# Reshaping a minibinder for a YgjP-like metallopeptidase domain

Near the start of the target's chain lies a surface of β-strands and short loops, where exposed backbone runs alongside hydrophobic and charged side chains. It belongs to a YgjP-like metallopeptidase domain-containing protein from Candidatus Uhrbacteria. Our 68-residue minibinder covers this surface mainly with its third strand and a helix. All the structures and binding outcomes here come from a prediction model, and none has been measured.

Target sequence: MTYLEHLGVRRRVIVTNERPSQLVSLSDTTLVLFVAAPLAAEASSVLARWQEREARRYLTARVRALSEKTGLMARRLSFRRQRSRWGSCNHCGDVSLNLGLMALPPELIDYVIIHELSHTKHMNHSKAFWREVQCHCPYAKRLDKALRKKRHP

Starting binder: MSSDENRLRLSRLERRDGQIFFYFSSRSGRRLMVPFDADESPEEIRRVFRGLAGYLPLDLSEEVRRAI

Computed backbone of the complex, before any changes:
């Protein structure tokens, strides 16, 4: 992997075998991945682990902030990598978010979070559900259309 | 004393799949791979290498400059 999408920005990934293993933002367009172990064999694994840690940290903070703003609360938050959907909410209010959300621009990430949080009040995509979503995200329908064009990672 | 052994020098340049790969290595075993899109501007390539030189003992010799 030589480039990745992160919060809607295409970033160059530079790999070196330096200690400690870490990721450094050189610029808005360039990340430097230091890999403590031999370069080729472990770089993708180190990057994948960093991506997962970053996703969990960012999305947890974002869900907390949006819950405070909207008053909508998930009972439980979990993270998964899926091929078919960006998130889900069950009838108990358990919200699951796709780790692949991190490739999307922040506006689309926020829309998905608000969408799933709104399911804690309205399980179906009824008029009441969309009123709830649009109350917190005025451009929700446009964002939903834009999201449908994105490929799940 | 052994700073020369740690200096990263261009060891290989590879062009494939619409990208250019700059490979650097040192005698001490340090390695660096820097990818660019084949149409990346020379100015952006230089900016990236200048930034890297702040983190790594990178040798930006005439050979590197010519490859840009």
């Amino acid at each position: 992997m030589t480039y990745l999408e992160h919060l809607g920005v295409r970033r160059r990934v530079i790999v070196t075998n330096e200690r400690p293993s870490q990721l450094v933002s050189l610029s808005d367009t360039t990340l430097v991945l230091f890999v403590a172990a031999p370069l080729a064999a472990e770089a993708s694994s180190v990057l994948a682990r960093w991506q997962e840690r970053e996703a969990r940290r960012y999305l947890t903070a974002r869900v907390r902030a949006l819950s405070e703003k909207t008053g909508l609360m998930a009972r439980r938050l979990s993270f998964r990598r899926q091929r078919s959907r960006w998130g889900s909410c069950n009838h108990c209010g358990d919200v699951s978010l796709n780790l692949g959300l991190m490739a999307l621009p922040p506006e689309l990430i926020d829309y998905v979070i608000i969408h799933e949080l709104s399911h804690t009040k309205h399980m179906n995509h009824s008029k009441a559900f969309w009123r709830e979503v649009q109350c917190h995200c005025p451009y929700a329908k446009r964002l939903d259309k834009a999201l449908r064009k994105k490929r799940h990672p | 004393m052994s700073s020369d052994e740690n200096r990263l020098r261009l060891s290989r340049l590879e062009r494939r799949d619409g990208q250019i790969f700059f490979y650097f290595s040192s005698r001490s075993g340090r390695r660096l791979m820097v990818p660019f899109d084949a149409d990346e501007s020379p100015e952006e390539i230089r900016r990236v290498f200048r930034g890297l030189a702040g983190y790594l003992p990178l040798d930006l010799s005439e050979e590197v400059r010519r490859a840009i």

Each design is compared with the baseline, the best design up to that point.

## Pro35 to Phe and Leu56 to Phe

By the model, this design is less likely to bind than the starting binder. Pro35, in the binder's third strand, rests against target Thr2 and Arg12. Phe35 keeps a backbone hydrogen bond to Arg12, but its packing shifts to target Met1 and Thr2.

In a binder loop, Phe56 retains leucine's contact with target Phe34 and also reaches Thr16 and Glu18. Binder Asp37 loses its backbone hydrogen bond to target Tyr3, though binder Glu40 gains a bond to that residue. The added contacts bring no net benefit, and both substitutions are dropped.

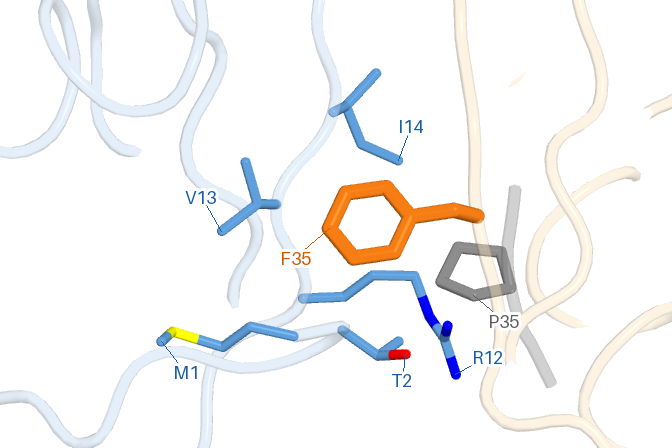
Pro35 to Phe, with the old side chain in gray, the new one in orange, and target Met1, Thr2, Arg12, Val13 and Ile14 in blue. Only one of the repeated predictions is pictured each time, with dashes for its possible hydrogen bonds; the text follows the consensus of the predictions, so the two can differ.

## Leu32 to Phe and Met33 to Gly

The model rates this pair less likely to bind. Both sit in the third strand, where Phe32 adds target Ile14 to leucine's contact with Thr16. Gly33, however, loses methionine's backbone pairing with target Val15, and binder Gly29 and Arg31 lose their backbone hydrogen bonds to target Asn17. Flexible glycine often destabilizes strands and may loosen this one, although its effect cannot be separated from the phenylalanine's.

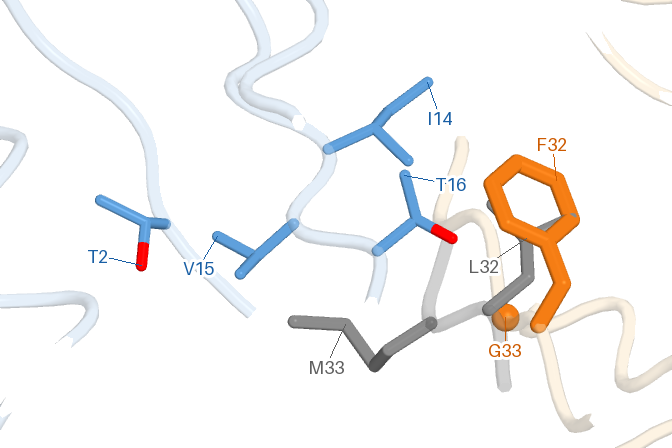
Leu32 to Phe and Met33 to Gly, beside target Thr2, Ile14, Val15 and Thr16.

## Pro35 to Thr

This design is far less likely to bind, according to the model, which can no longer place it confidently on the target. Threonine usually suits strands, but proline's ring restricts the backbone in a way threonine cannot. That restriction may help hold the binder against target Thr2 and Arg12.

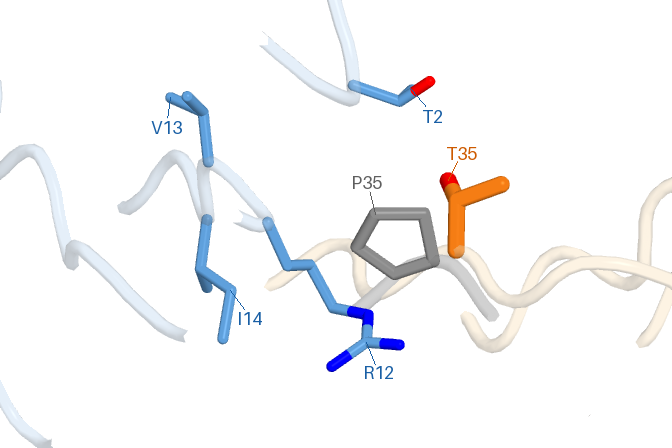
Pro35 to Thr, near target Thr2, Arg12, Val13 and Ile14.

## Glu44 to Gln

The model finds this design more likely to bind, and it becomes the baseline. Glu44, in the binder's helix, only grazes target Arg12 and Thr29, and the neutral Gln44 makes no consistent contact at all.

The gains appear elsewhere: binder Gln19 settles against target Thr2, binder Met33 against target Val15, and binder Glu40 hydrogen-bonds to target Tyr3. Removing the charge may help the neighboring parts of the binder seat themselves, but the contacts do not show how.

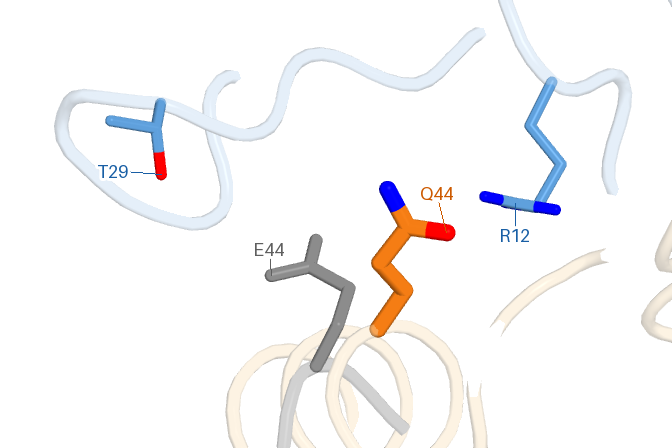
Glu44 to Gln, with target Arg12 and Thr29.

## Pro35 to Tyr and Val48 to Tyr

Binding becomes much less likely in the model, and no reliable arrangement of the complex emerges. In the baseline, Pro35 nestles against target Thr2, Arg12 and Val13, while Val48 in the helix also touches Arg12. Two large rings could crowd this area, though losing the proline might be enough by itself.

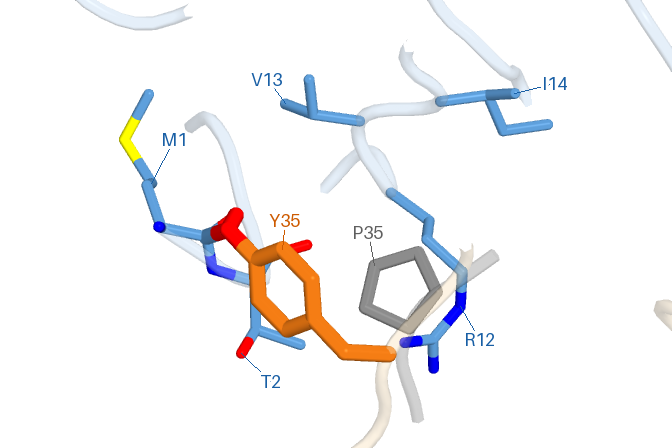
Pro35 to Tyr, alongside target Met1, Thr2, Arg12, Val13 and Ile14.

## Leu56 to Ile

This substitution leaves the binder less likely to bind, by the model. The baseline's Leu56 lies against target Glu18 and Arg19, whereas Ile56 only brushes Glu18. Binder Val48 also loses touch with target Arg12. Isoleucine is the same size as leucine but branches closer to the backbone, so shape appears to matter in this binder loop.

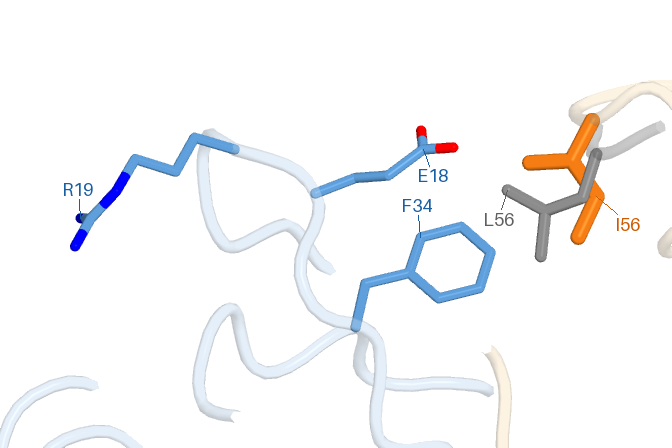
Leu56 to Ile, near target Glu18, Arg19 and Phe34.

## Pro35 to Val

The prediction makes this design far less likely to bind and leaves its position on the target uncertain. Valine is close to proline in size and is also nonpolar, yet it does not reproduce the fit against target Thr2, Arg12 and Val13. This supports the idea that the ring's shape or its hold on the backbone is what counts.

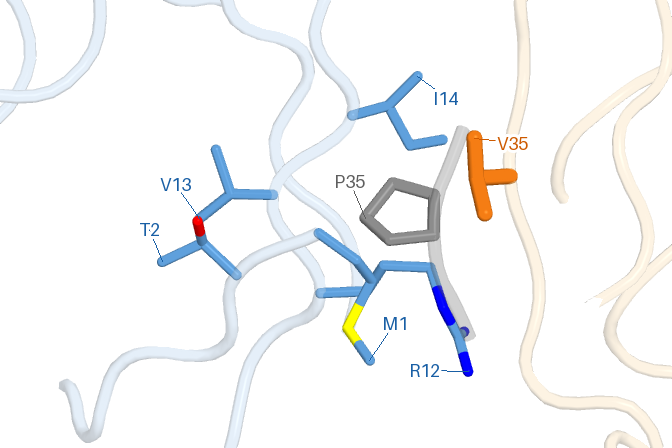
Pro35 to Val, beside target Met1, Thr2, Arg12, Val13 and Ile14.

## Phe36 to Trp and Leu52 to Phe

Together these make binding much less likely, as the model sees it. In the third strand, Phe36 leans on target Arg12, but the larger Trp36 only skims Arg12 and Tyr3.

In the helix, Leu52 meets a hydrophobic patch of target Ile14, Leu26 and Phe34, and Phe52 keeps only Ile14. Binder Tyr55 also comes away from target Val24 and Leu26. The bigger side chains end up with less packing, perhaps because they prop the helix away from the patch.

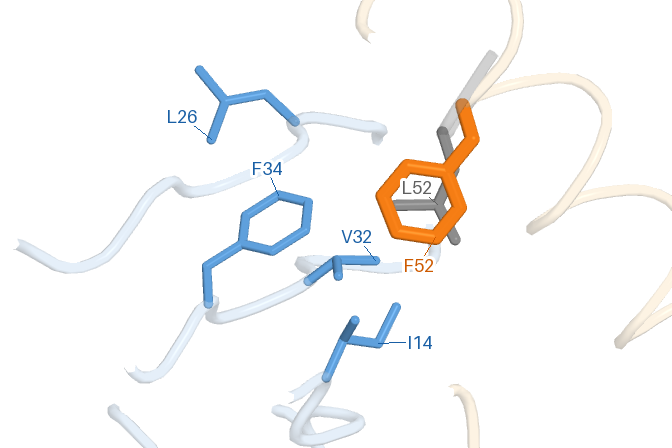
Leu52 to Phe, with target Ile14, Leu26, Val32 and Phe34.

## Arg31 to Val and Phe36 to His

The model judges this design less likely to bind. In the third strand, Val31 preserves arginine's backbone hydrogen bonds to target Thr16 and Asn17, and trades a bond to the backbone of target Pro38 for contact with Leu39.

The smaller, more polar His36 lacks phenylalanine's close fit to target Arg12. Binder Pro35 and Glu40 gain contact with target Tyr3, while binder Gln19 no longer rests on target Thr2. Weaker packing at Arg12 is a plausible cost, but neither substitution is tested alone.

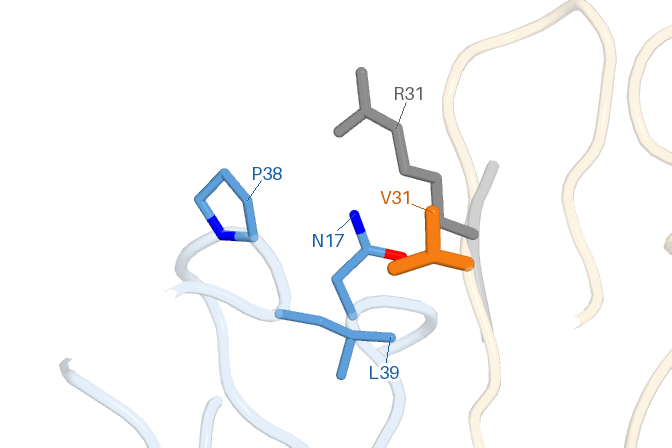
Arg31 to Val, near target Asn17, Pro38 and Leu39.

## Glu40 to Asp

With this substitution, the design is predicted to be less likely to bind. From its binder loop, Glu40 forms both a salt bridge with target Arg12 and a hydrogen bond to Tyr3. Asp40 keeps the salt bridge but loses the hydrogen bond, and binder Val48 slips off Arg12. The charge is unchanged, so glutamate's extra carbon probably supplies the reach to serve both partners.

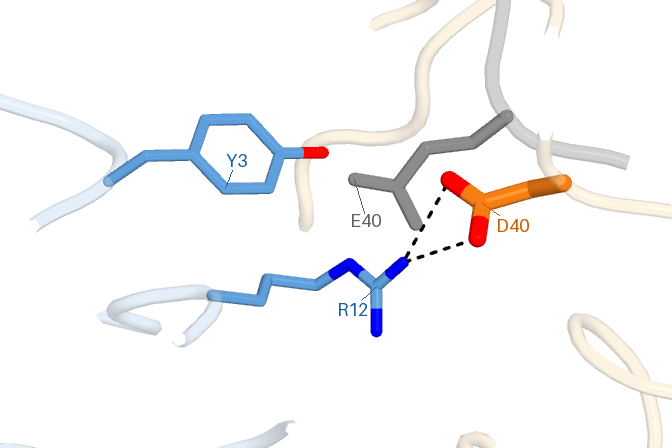
Glu40 to Asp, with target Tyr3 and Arg12.

## Leu32 to Tyr and Phe36 to Trp

This pair is far less likely to bind, by the model, and yields no dependable structure of the complex. In the baseline, Leu32 touches target Ile14 and Phe36 touches target Arg12. Enlarging both may obstruct the strand's close approach. Trp36 has now appeared in two large setbacks, each time with a partner that could share the blame.

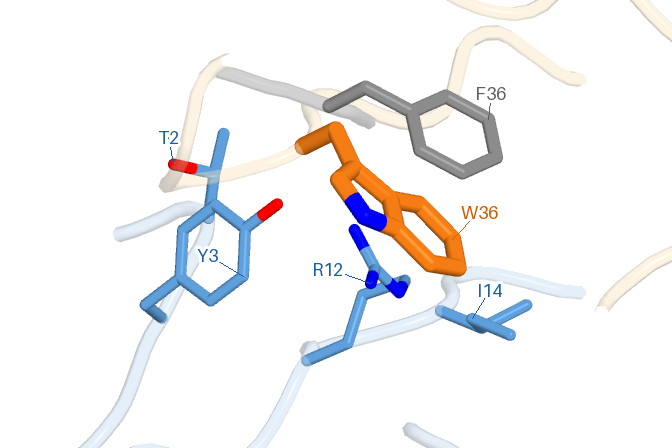
Phe36 to Trp, laid onto the earlier design's pose beside target Thr2, Tyr3, Arg12 and Ile14.

## Phe36 to Pro and Leu52 to Met

The model considers binding much less likely here and cannot settle on a placement. Pro36 removes the aromatic ring beside target Arg12 and adds a second consecutive proline, which could distort the strand. Met52 is hydrophobic but more flexible than leucine, and may fit target Ile14, Leu26 and Phe34 less snugly. Either could contribute.

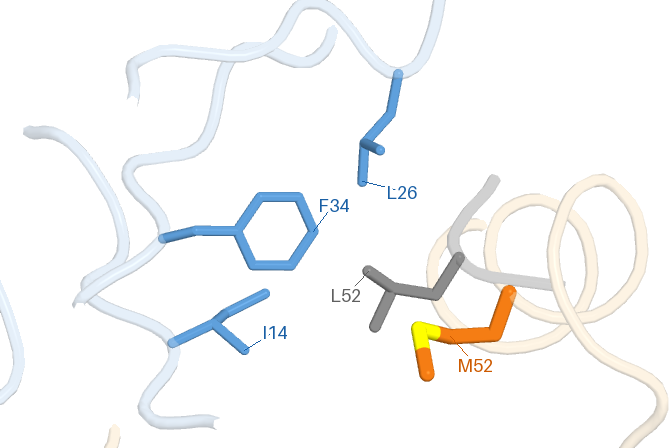
Leu52 to Met, laid onto the earlier design's pose near target Ile14, Leu26 and Phe34.

## Met33 to Leu and Glu40 to Trp

These substitutions make the design far less likely to bind in the prediction, with no trustworthy binding position. Met33 meets target Val15 through both backbone and side chain, and leucine could in principle keep the backbone pairing. Trp40 cannot replace glutamate's salt bridge to target Arg12. That makes it the more obvious suspect on chemical grounds, without clearing Leu33.

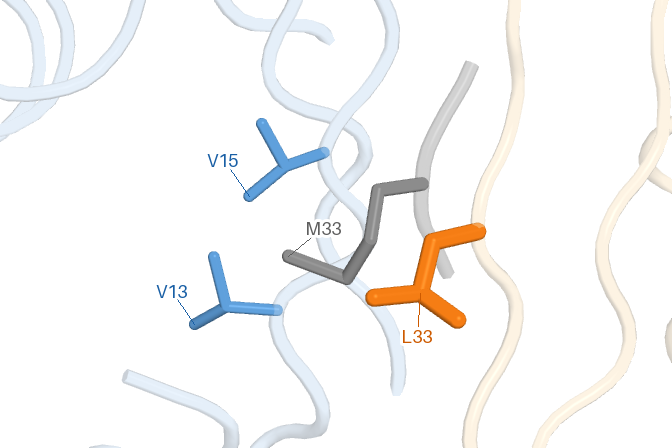
Met33 to Leu, beside target Val13 and Val15.

## Pro35 to Lys

By the model's estimate, this design is much less likely to bind, and its placement is unresolved. Lysine puts a long, positively charged chain where proline meets target Thr2, Arg12 and Val13. Repulsion from Arg12 is possible, but neutral threonine and valine also bring large setbacks, so the missing ring is the simpler explanation.

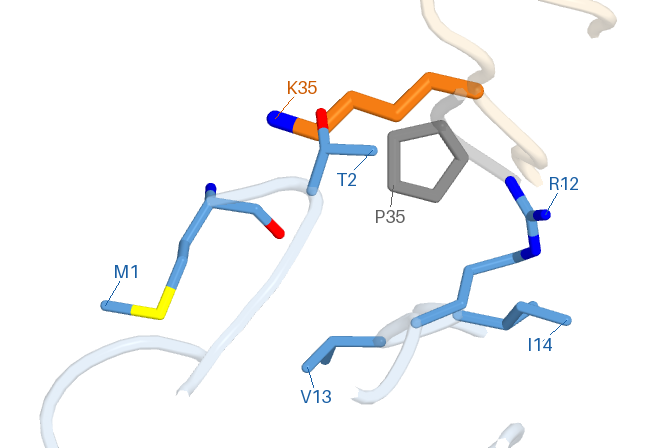
Pro35 to Lys, among target Met1, Thr2, Arg12, Val13 and Ile14.

## Gln19 to Ile and Arg31 to Thr

This design is more likely to bind, by the model, and both substitutions join Gln44 in the baseline. In the binder's second strand, Ile19 gives up glutamine's hydrogen bond and packing with target Thr2, and only grazes Thr2 and Tyr3. Thr31 keeps the backbone bonds to target Thr16 and Asn17 but loses arginine's packing against Asn17 and its bond to Pro38. Binder Tyr55 gains a backbone hydrogen bond to target Arg19.

The contacts hardly explain the gain. Isoleucine and threonine both favor strands and might steady the binder's sheet, although valine does too, and the earlier Val31 and His36 design brought no improvement.

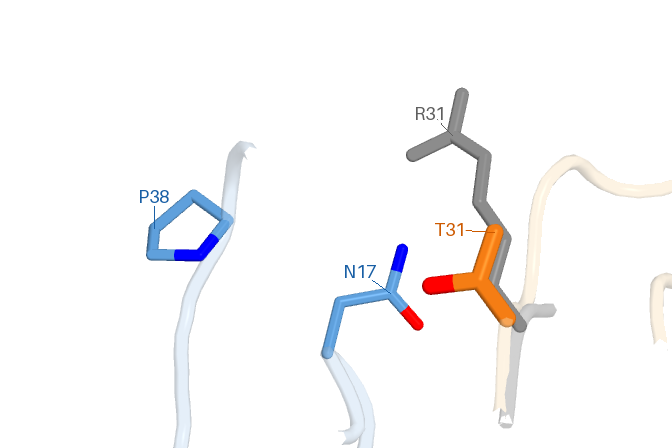
Arg31 to Thr, with target Asn17 and Pro38.

## Leu8 to Tyr

The model calls this design less likely to bind. Leu8, in a binder loop, scarcely reaches target Glu18, while Tyr8 hydrogen-bonds to both Thr16 and Glu18. However, binder Leu52 loses target Phe34, and binder Tyr55 loses its hydrogen bonds to target Arg19 and Ser25. The new bonds seem to come at the expense of the helix's fit.

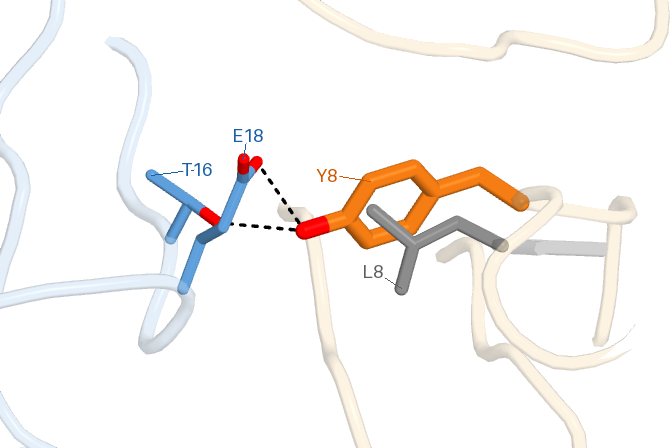
Leu8 to Tyr, beside target Thr16 and Glu18.

## Phe21 to Trp and Val34 to Thr

Binding is less likely with this pair, according to the model. Trp21 in the second strand still touches target Thr2, and Thr34 in the third still touches target Ile14, but binder Tyr55 loses its backbone hydrogen bond to target Arg19. Threonine's hydroxyl may be a poorer neighbor for Ile14 than valine's methyl group, though such similar contacts leave the cause unclear.

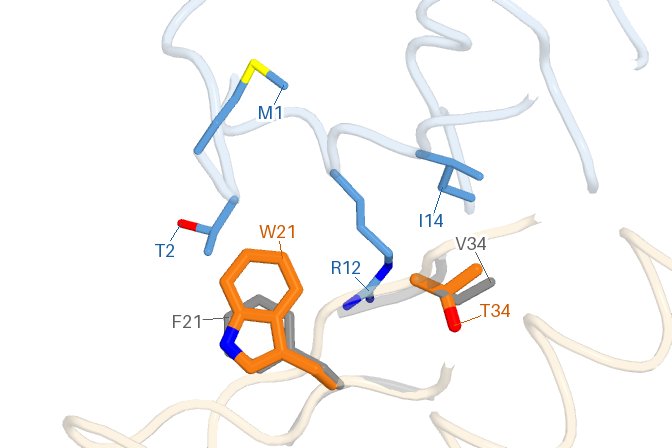
Phe21 to Trp and Val34 to Thr, near target Met1, Thr2, Arg12 and Ile14.

## Leu8 to Phe and Pro35 to Ala

The model rates this design far less likely to bind and cannot position it with confidence. Phe8 replaces a leucine that hardly meets target Glu18, while Ala35 removes the ring beside target Thr2, Arg12 and Val13. The single substitutions at binder position 35 make alanine the likelier cause, though Phe8 may contribute.

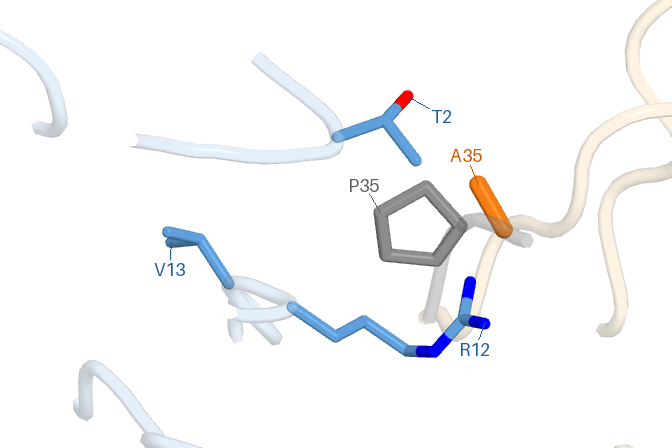
Pro35 to Ala, with target Thr2, Arg12 and Val13.

## Thr31 to Asn and Gly51 to Leu

This pair is less likely to bind than the baseline, by the model. Asn31 preserves the backbone bonds to target Thr16 and Asn17. In the helix, Leu51 rests against target Leu26, which glycine only brushes, and binder Ile19 gains contact with target Tyr3.

Meanwhile, binder Leu32 loses target Ile14, binder Val48 loses target Arg12, and binder Tyr55 loses its bond to the backbone of target Ser25. The added bulk may shift the helix, or asparagine may suit the strand less well.

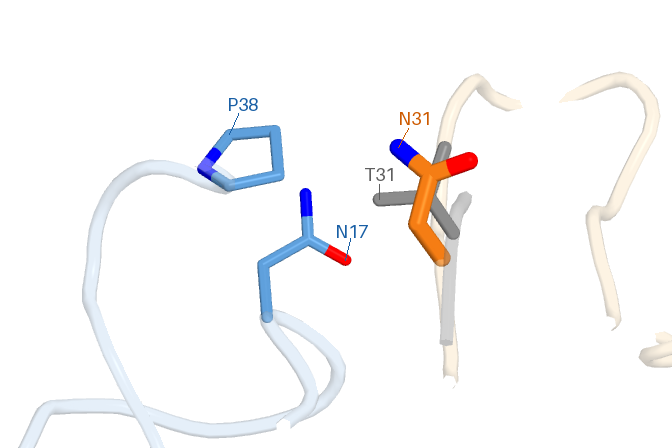
Thr31 to Asn, near target Asn17 and Pro38.

## The final design

The best design carries Glu44 to Gln, Gln19 to Ile and Arg31 to Thr. By the model, it is far more likely to bind than the starting binder, and its interface is predicted with confidence.

Final binder: MSSDENRLRLSRLERRDGIIFFYFSSRSGRTLMVPFDADESPEQIRRVFRGLAGYLPLDLSEEVRRAI

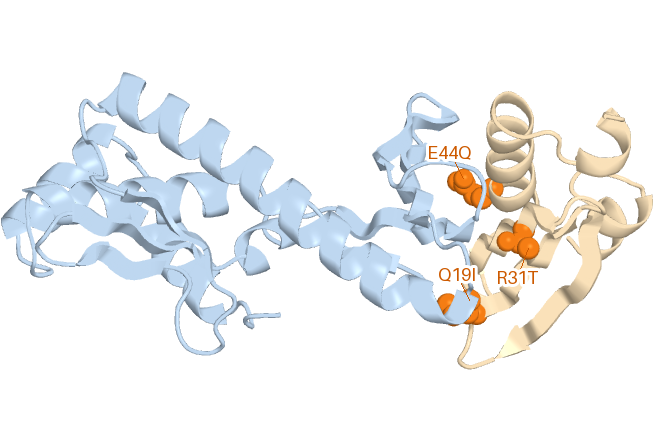
The whole final complex, with the target in pale blue, the binder in pale orange, and side chains that differ from the start as orange spheres.

## What this target wants from a binder

The predictions favor a strand that pairs backbone to backbone with target Val15 and Asn17, through binder positions 33 and 31. Several side chains at 31 preserve that pairing, and the best design uses Thr31 together with Ile19. Along the strand, binder Leu32 and Val34 give target Ile14 nonpolar neighbors, while binder Met33 covers target Val15.

Pro35 is the clearest preference, fitting against target Thr2, Arg12 and Val13. Every design that replaces it is predicted to do worse, usually by a wide margin, and the contacts do not explain why the Phe35 design suffers less. Nearby, the model favors binder Phe36 against target Arg12, and an acid long enough to reach both Arg12 and Tyr3, as binder Glu40 does. Binder Asp37 adds a salt bridge to target Arg10, while neutral glutamine is preferred to glutamate at binder position 44.

On the helix side, the favored arrangement has binder Leu52 against target Ile14, Leu26 and Phe34, binder Tyr55 over target Val24 and Leu26, and binder Leu56 beside target Arg19 and Phe34.

The predictions argue against glycine in the paired strand and against introducing larger aromatic side chains at the interface, though much of that evidence comes from paired substitutions. They also discourage adding a contact that disturbs the existing fit: the favored substitutions make few direct contacts themselves and leave the main packing in place.